Biochemist: The target is small ribosomal subunit protein bS6, from Thermodesulfobacteriota.

Target sequence: MELRYYDTFYLLHPDLNDEERQAISEKLQNIVVESGGQVVKIDPWPLKKLAYKVQKQSHGYYVTMEYGAPSDALEEITRNLRLDENVMKFLTTKLSDAFDPALIAESREASSPEETAGEAAAPAESGEGE

Starting minibinder sequence: GPKELYPLNFPHGITPVEAILESTKENAEILEKAFKEWAKKNKDKKMSPKDIAKVLRLIMMEYLQ

The two are predicted to dock like this:
């Protein structure tokens, strides 16, 4: 199986509550896992004032997700982001053509509960492996 | 790999942005232009894909400033 390493950054509508935001994030994570990929980290931000309006909104919730997945899973993730009207904007960057599963083991052990939870540090390198 | 370093002066119009981005098409040109202007200030440096992704995130957040 050919897994590639990605970083997806997306902006959610400010009117979503915690459960609705979590449901969107879980849907994307399920696509990754069901494809045989792995999520390295997911880091939701607190509500943030935007530099200017996006879809008439002055605020929103950013989320970062790092993951390994095959390219067809990326196509499905991209389709879900485009079709979900609560996703106002997104950006995916390919970090590598090859994904190293050892990063998951390091990331899981290196999770910093306090700094990661303090979303004021932005998409802090929370969950980043050592 | 994610530790591979990329030069920031991309020849032939091909950039890590073009090879990396899977974003909305209407914003891709603006993101690429903004990244190239940022990269001019750092043209002798090489960056990992993770660092490039962080710069692209910052540009996206400041989009159309």
């Amino acid at each position: 199986m050919e897994l590639r390493y990605y970083d997806t950054f997306y902006l959610l509508h400010p009117d979503l509550n915690d459960e609705e935001r979590q449901a969107i994030s879980e849907k994307l994570q399920n696509i990754v896992v069901e494809s045989g990929g792995q999520v390295v980290k997911i880091d939701p931000w607190p509500l943030k004032k935007l530099a200017y309006k996006v879809q008439k909104q002055s605020h929103g919730y950013y989320v970062t997700m790092e993951y390994g997945a095959p390219s067809d899973a990326l196509e499905e993730i991209t389709r879900n982001l485009r079709l979900d009207e609560n996703v106002m904007k997104f950006l995916t960057t390919k970090l590598s053509d090859a994904f190293d599963p050892a990063l998951i083991a390091e990331s899981r052990e290196a999770s910093s509960p306090e700094e990661t939870a303090g979303e004021a540090a932005a998409p802090a390198e929370s969950g980043e492996g050592e | 790999g994610p530790k591979e370093l990329y030069p920031l002066n991309f020849p032939h119009g091909i950039t890590p942005v073009e090879a990396i981005l899977e974003s909305t098409k209407e914003n891709a040109e603006i993101l690429e232009k903004a990244f190239k202007e940022w990269a001019k200030k750092n043209k002798d440096k090489k960056m990992s894909p993770k660092d490039i992704a962080k710069v692209l995130r910052l540009i996206m957040m400041e989009y159309l400033q």

Structural biologist: Every structure and binding outcome discussed here is a computational prediction rather than a measurement.

Biochemist: What happens when we change the binder's leucine 64 to tryptophan?

Structural biologist: Binding is predicted to stay about the same. Leu64, in the binder's tail, rests against the target's Tyr52. With tryptophan the binder sits differently, and the residue makes backbone hydrogen bonds to the target's Tyr52 and Lys89 instead. The starting design remains the current lead.

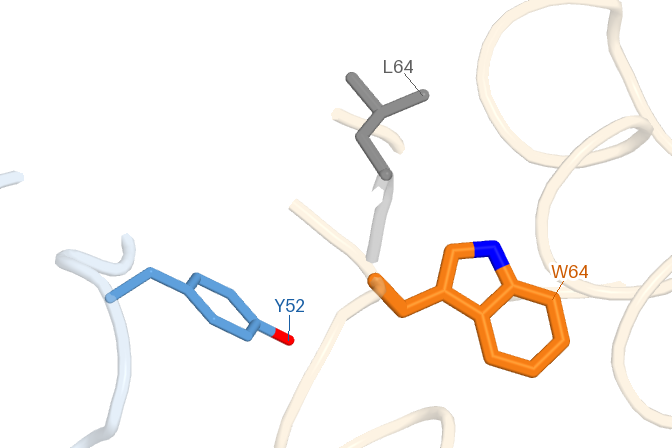
Leucine 64 to tryptophan near Tyr52, with the old binder laid onto the new pose, the old side chain gray, the new one orange and target residues blue. Throughout, dashed lines are the polar contacts of just the one model drawn; a bond that most other predictions lack is treated as absent in the text.

Biochemist: What about leucine 21 to phenylalanine together with arginine 57 to phenylalanine?

Structural biologist: That variant is expected to be a much weaker binder. In the lead, Leu21 on the binder's second strand contacts the target's Leu91. Arg57, on its second helix, forms a salt bridge with the target's Asp7 and lies against Phe9 and Thr64. The variant has no reliable placement, and the blame cannot be divided between the mutations.

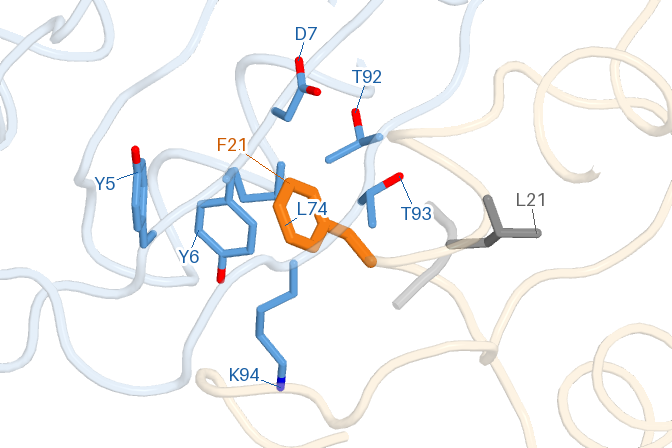
Leucine 21 to phenylalanine, laid onto the earlier pose near the target's Asp7, Thr92 and Thr93.

Biochemist: And arginine 57 to isoleucine with methionine 60 to glutamine?

Structural biologist: The pair is predicted to weaken binding. The binder's Met60 normally nestles among the target's Phe9, Lys89, Phe90 and Leu91, a largely greasy patch. Glutamine is more polar, and isoleucine cannot pair with Asp7. Either could matter, but the docking is too uncertain to show new contacts.

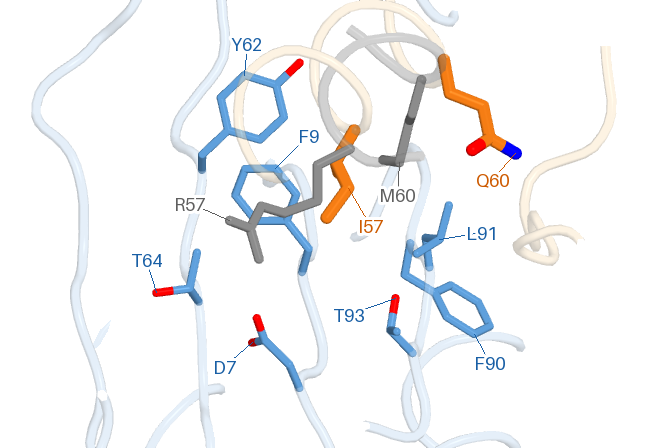
Arginine 57 to isoleucine and methionine 60 to glutamine, with the target's Asp7, Phe9, Phe90 and Leu91.

Biochemist: How does arginine 57 to tyrosine do alone?

Structural biologist: It is predicted to weaken binding sharply, and no dependable binding mode emerges. This single mutation shows that the position matters in its own right. Tyrosine can donate a hydrogen bond, but it lacks the positive charge that complements the target's Asp7.

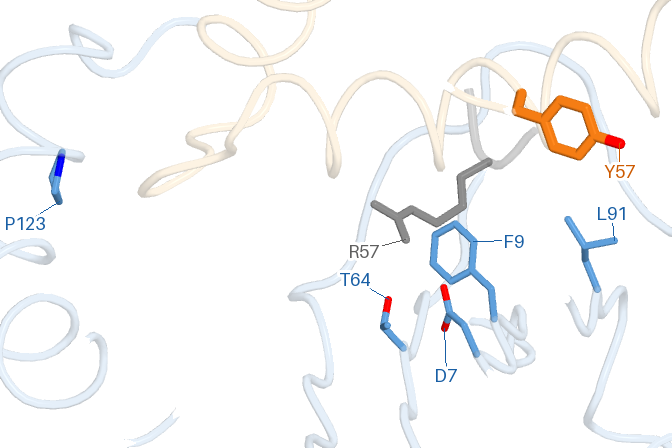
Arginine 57 to tyrosine beside the target's Asp7, Phe9 and Thr64.

Biochemist: Suppose we take arginine 57 to methionine.

Structural biologist: We get what is expected to be a weaker binder, though the drop is smaller than with tyrosine. Its position on the target is again unresolved. Methionine may mimic arginine's flexible hydrocarbon stem against the target's Phe9 and Thr64, but it offers no salt bridge.

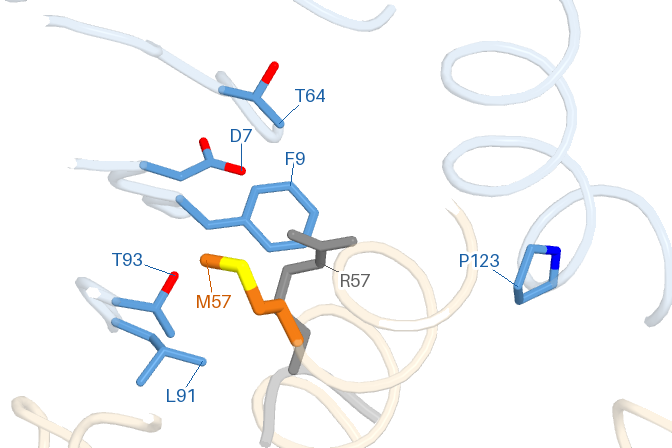
Arginine 57 to methionine among the target's Asp7, Phe9, Thr64 and Leu91.

Biochemist: What of serine 23 to alanine plus methionine 60 to phenylalanine?

Structural biologist: Together they are predicted to weaken binding. The binder's Ser23, on the second strand, and Met60 both touch the target's Leu91 in the lead. A rigid ring might fit there less easily than methionine, but the variant has no trustworthy pose, and the serine mutation could also be responsible.

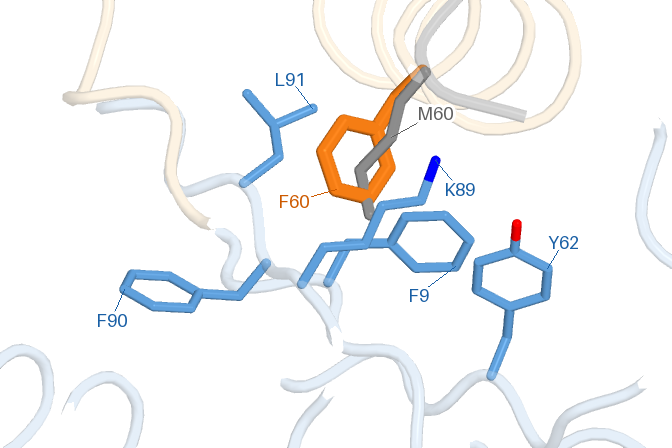
Methionine 60 to phenylalanine near the target's Phe9, Lys89, Phe90 and Leu91.

Biochemist: And arginine 57 to tryptophan?

Structural biologist: A far weaker binder is expected, with no convincing placement. As with tyrosine, a bulky neutral ring replaces the partner of the target's Asp7. I infer that the site wants both positive charge and a slender, flexible shape.

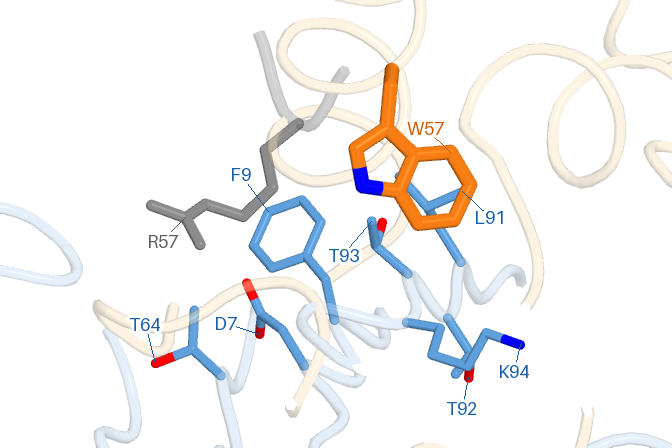
Arginine 57 to tryptophan, laid onto the earlier pose by the target's Asp7, Phe9 and Thr64.

Biochemist: What does leucine 56 to methionine do?

Structural biologist: It is predicted to leave binding essentially unchanged. Leu56, on the second helix, only grazes the target's Leu91 and Thr93, whereas methionine settles against Leu91. The binder shifts, bringing its Ala53 against the target's Asp7, while its Pro2, Leu21 and Met61 lose touch with Tyr5, Leu91 and Lys48, respectively. Gains and losses may cancel, and the starting design stays in front.

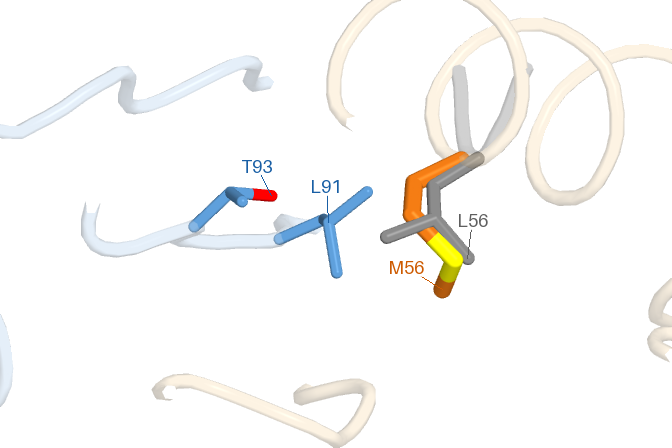
Leucine 56 to methionine next to the target's Leu91 and Thr93.

Biochemist: How about tyrosine 63 to arginine?

Structural biologist: This mutation is predicted to strengthen binding, and the variant becomes the current lead. Local contacts don't explain it: Tyr63, at the end of the second helix, makes a backbone hydrogen bond to the target's Tyr52, which arginine merely brushes. The binder does shift, however. Its Pro2 leaves the target's Tyr5 for a backbone hydrogen bond to Lys89, its Lys3 hydrogen-bonds to the backbone of Leu81 and Arg82, and its Leu21 comes off Leu91. The benefit may lie in that repositioning.

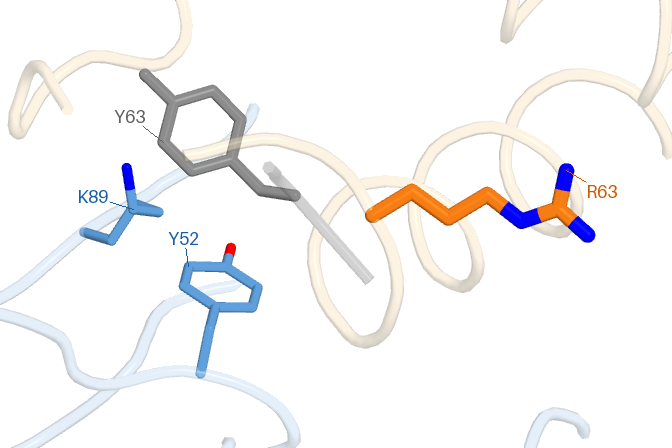
Tyrosine 63 to arginine near the target's Tyr52 and Lys89.

Biochemist: On that lead, what about glutamate 22 to tyrosine with asparagine 27 to aspartate?

Structural biologist: The result is expected to be a much stronger binder, and it takes over as the current lead. Neither old residue has a steady target contact in the previous lead. Now Tyr22, on the second strand, lies against the target's Arg82 and Phe90 and pairs backbone to backbone with Phe90. Asp27, on the first helix, forms a salt bridge with the target's Lys89.

The pose shifts too. The binder's Leu5 meets the target's Thr78 and Arg82, Lys3 trades its earlier hydrogen bonds for the backbone of Met88, and Pro2 releases Lys89. An aromatic ring suits the Arg82 and Phe90 surface, and an acid suits the lysine, but neither mutation can be credited separately.

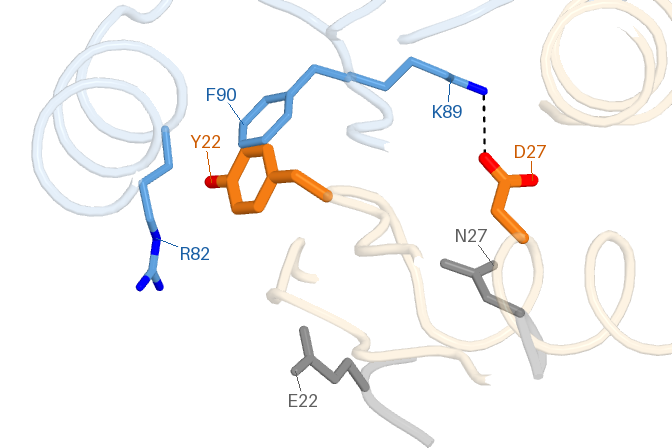
Glutamate 22 to tyrosine and asparagine 27 to aspartate by the target's Arg82, Lys89 and Phe90, with the old binder laid onto the new pose.

Biochemist: What comes of isoleucine 20 to tryptophan?

Structural biologist: Predicted binding hardly moves, so the lead stands. This second-strand position keeps its backbone pairing with the target's Thr92, and the ring adds contact with Leu74, Thr92 and Lys94. But the binder's Leu21 loses Leu91, which it touches again in this lead, and its Glu18 comes close to the target's like-charged Asp97. Those costs may offset the extra packing.

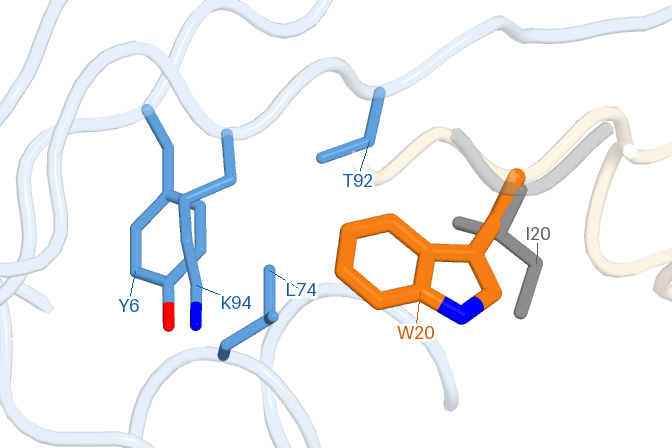
Isoleucine 20 to tryptophan among the target's Leu74, Thr92 and Lys94.

Biochemist: And isoleucine 20 to tryptophan combined with arginine 63 to tyrosine?

Structural biologist: It is expected to be neither a stronger nor a weaker binder, and is not carried forward. Trp20 keeps the backbone pairing and contacts the target's Leu74 and Thr92, with the same drawbacks at the binder's Glu18 and Leu21. Tyr63, like arginine, only skims the target's Tyr52.

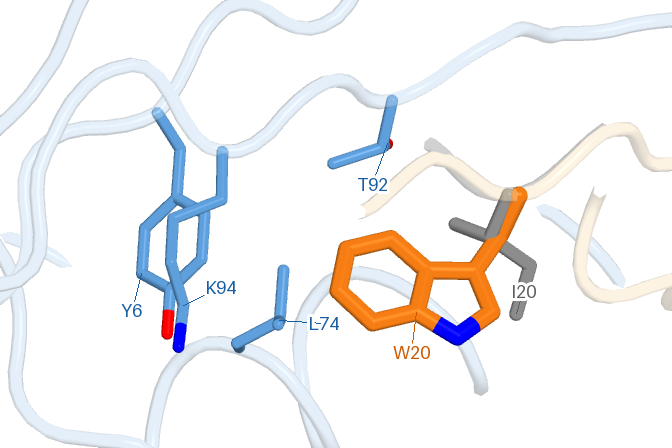
Isoleucine 20 to tryptophan in the double variant, near the target's Leu74, Thr92 and Lys94.

Biochemist: What about leucine 5 to tryptophan with glutamine 65 to leucine?

Structural biologist: These mutations are predicted to weaken binding greatly. Leu5, on the first strand, fits against the target's Thr78, Arg82 and Phe90. Tryptophan leaves Thr78, contacts Arg82, Met88, Lys89 and Phe90, and hydrogen-bonds to the Arg82 backbone. At the binder's tip, Gln65 touches the target's Tyr52 and makes a backbone hydrogen bond to Lys89, whereas leucine holds no steady contact.

The binder shifts and its Lys3 lets go of Met88, although its Ala19, Ser23 and Met60 gain contacts. Either mutation could be at fault, and new contacts evidently need not mean a better fit.

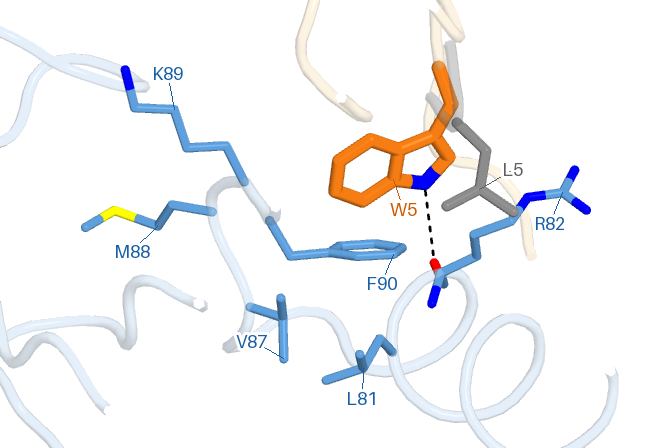
Leucine 5 to tryptophan near the target's Arg82, Met88, Lys89 and Phe90, with the old binder laid onto the new pose.

Biochemist: And leucine 5 to asparagine alone?

Structural biologist: That too is expected to be a much weaker binder. Asparagine scarcely reaches the target's Thr78, Arg82 and Phe90, and a new contact between the binder's Ala19 and the target's Thr93 does not compensate. The spot probably needs a nonpolar side chain that fills it snugly.

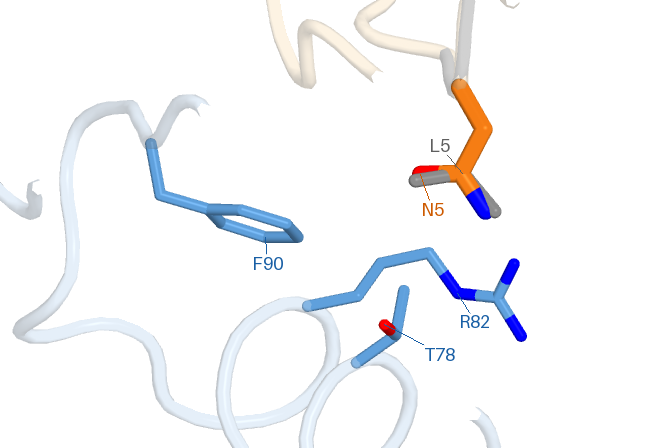
Leucine 5 to asparagine facing the target's Thr78, Arg82 and Phe90.

Biochemist: What does arginine 63 to tyrosine do by itself?

Structural biologist: No real change in binding is predicted, and the lead keeps arginine. Both residues make only glancing contact with the target's Tyr52. Whatever arginine contributes in the earlier design, it appears dispensable with Tyr22 and Asp27 present.

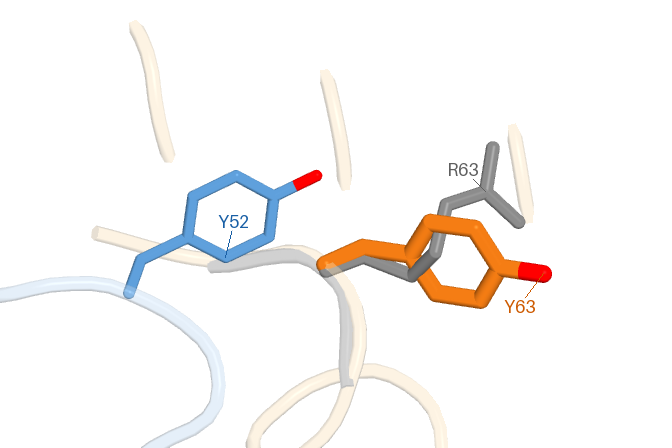
Arginine 63 to tyrosine beside the target's Tyr52.

Biochemist: How about arginine 57 to methionine with methionine 60 to alanine?

Structural biologist: The combination is predicted to weaken binding severely, and the binder cannot be placed reliably. It removes the charge facing the target's Asp7 and most of the side chain covering Phe9, Lys89, Phe90 and Leu91. Methionine at 57 is already unfavorable in the starting design, so alanine's share is unclear.

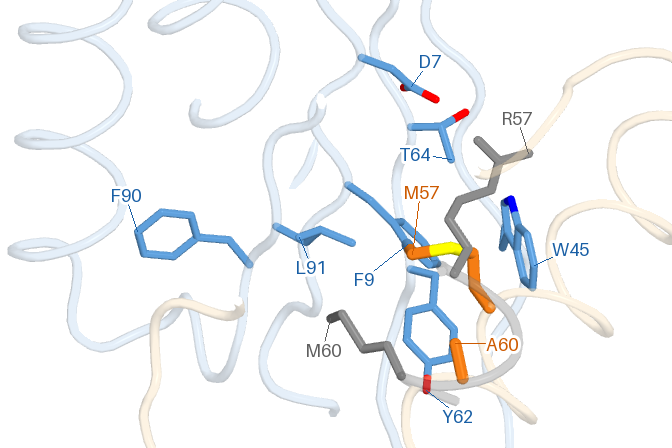
Arginine 57 to methionine and methionine 60 to alanine, with the target's Asp7, Phe9, Phe90 and Leu91.

Biochemist: And arginine 57 to tyrosine on the current lead?

Structural biologist: Once more a far weaker binder is expected, with no well-defined docking. Even with Tyr22 and Asp27, the binder seems to depend on arginine's salt bridge to the target's Asp7 and its fit against Phe9 and Thr64.

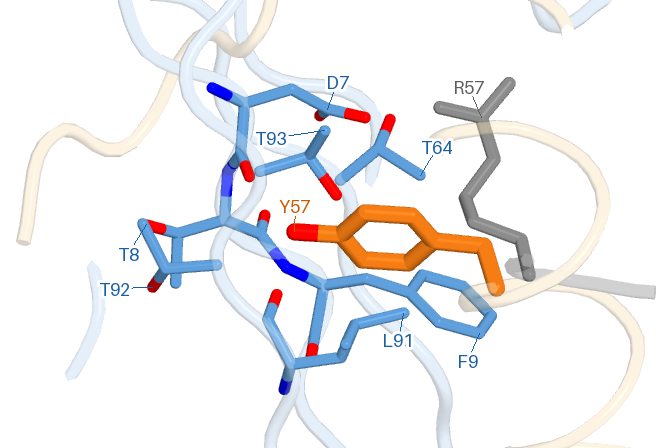
Arginine 57 to tyrosine, laid onto the lead's pose near the target's Asp7, Phe9 and Thr64.

Biochemist: Which design is best overall?

Structural biologist: The one carrying tyrosine 63 to arginine, glutamate 22 to tyrosine and asparagine 27 to aspartate. It is expected to be a much stronger binder than the start, and its interface is predicted with confidence.

Final sequence: GPKELYPLNFPHGITPVEAILYSTKEDAEILEKAFKEWAKKNKDKKMSPKDIAKVLRLIMMERLQ

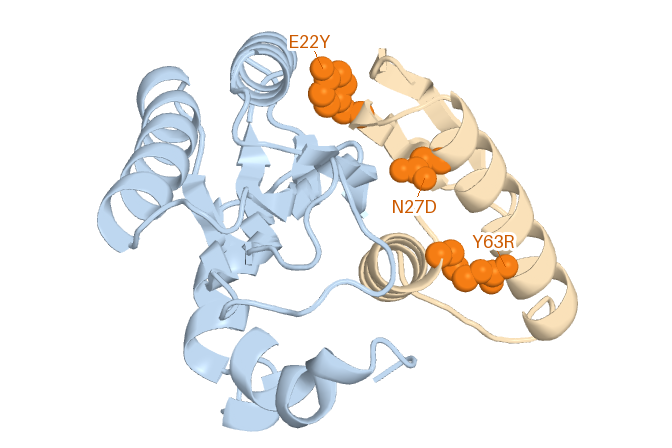
The whole final complex, with the target pale blue, the binder pale orange and side chains that differ from the start as orange spheres.

Biochemist: So what does this target want from a binder?

Structural biologist: The predictions favor a strand paired along the target's own, with the binder's Glu18, Ile20 and Tyr22 bonding backbone to backbone with Lys94, Thr92 and Phe90. They favor a medium-sized nonpolar residue at binder position 5 against the target's Thr78, Arg82 and Phe90, and, as a pair, an aromatic at 22 and an acid at 27 facing the target's Lys89.

On the second helix, they favor arginine at 57 opposite the target's Asp7. The binder's Met60 and Met61 cover the target's Phe9 and its neighbors, and its Lys50 pairs with Glu66, though none of these is tested alone. Positions 20, 56, 63 and 64 tolerate the changes tried, and extra bulk at 20 or 64 brings no predicted gain. Avoid a small polar residue at 5, be cautious about replacing Met60, and above all avoid neutral residues at 57, especially aromatic ones.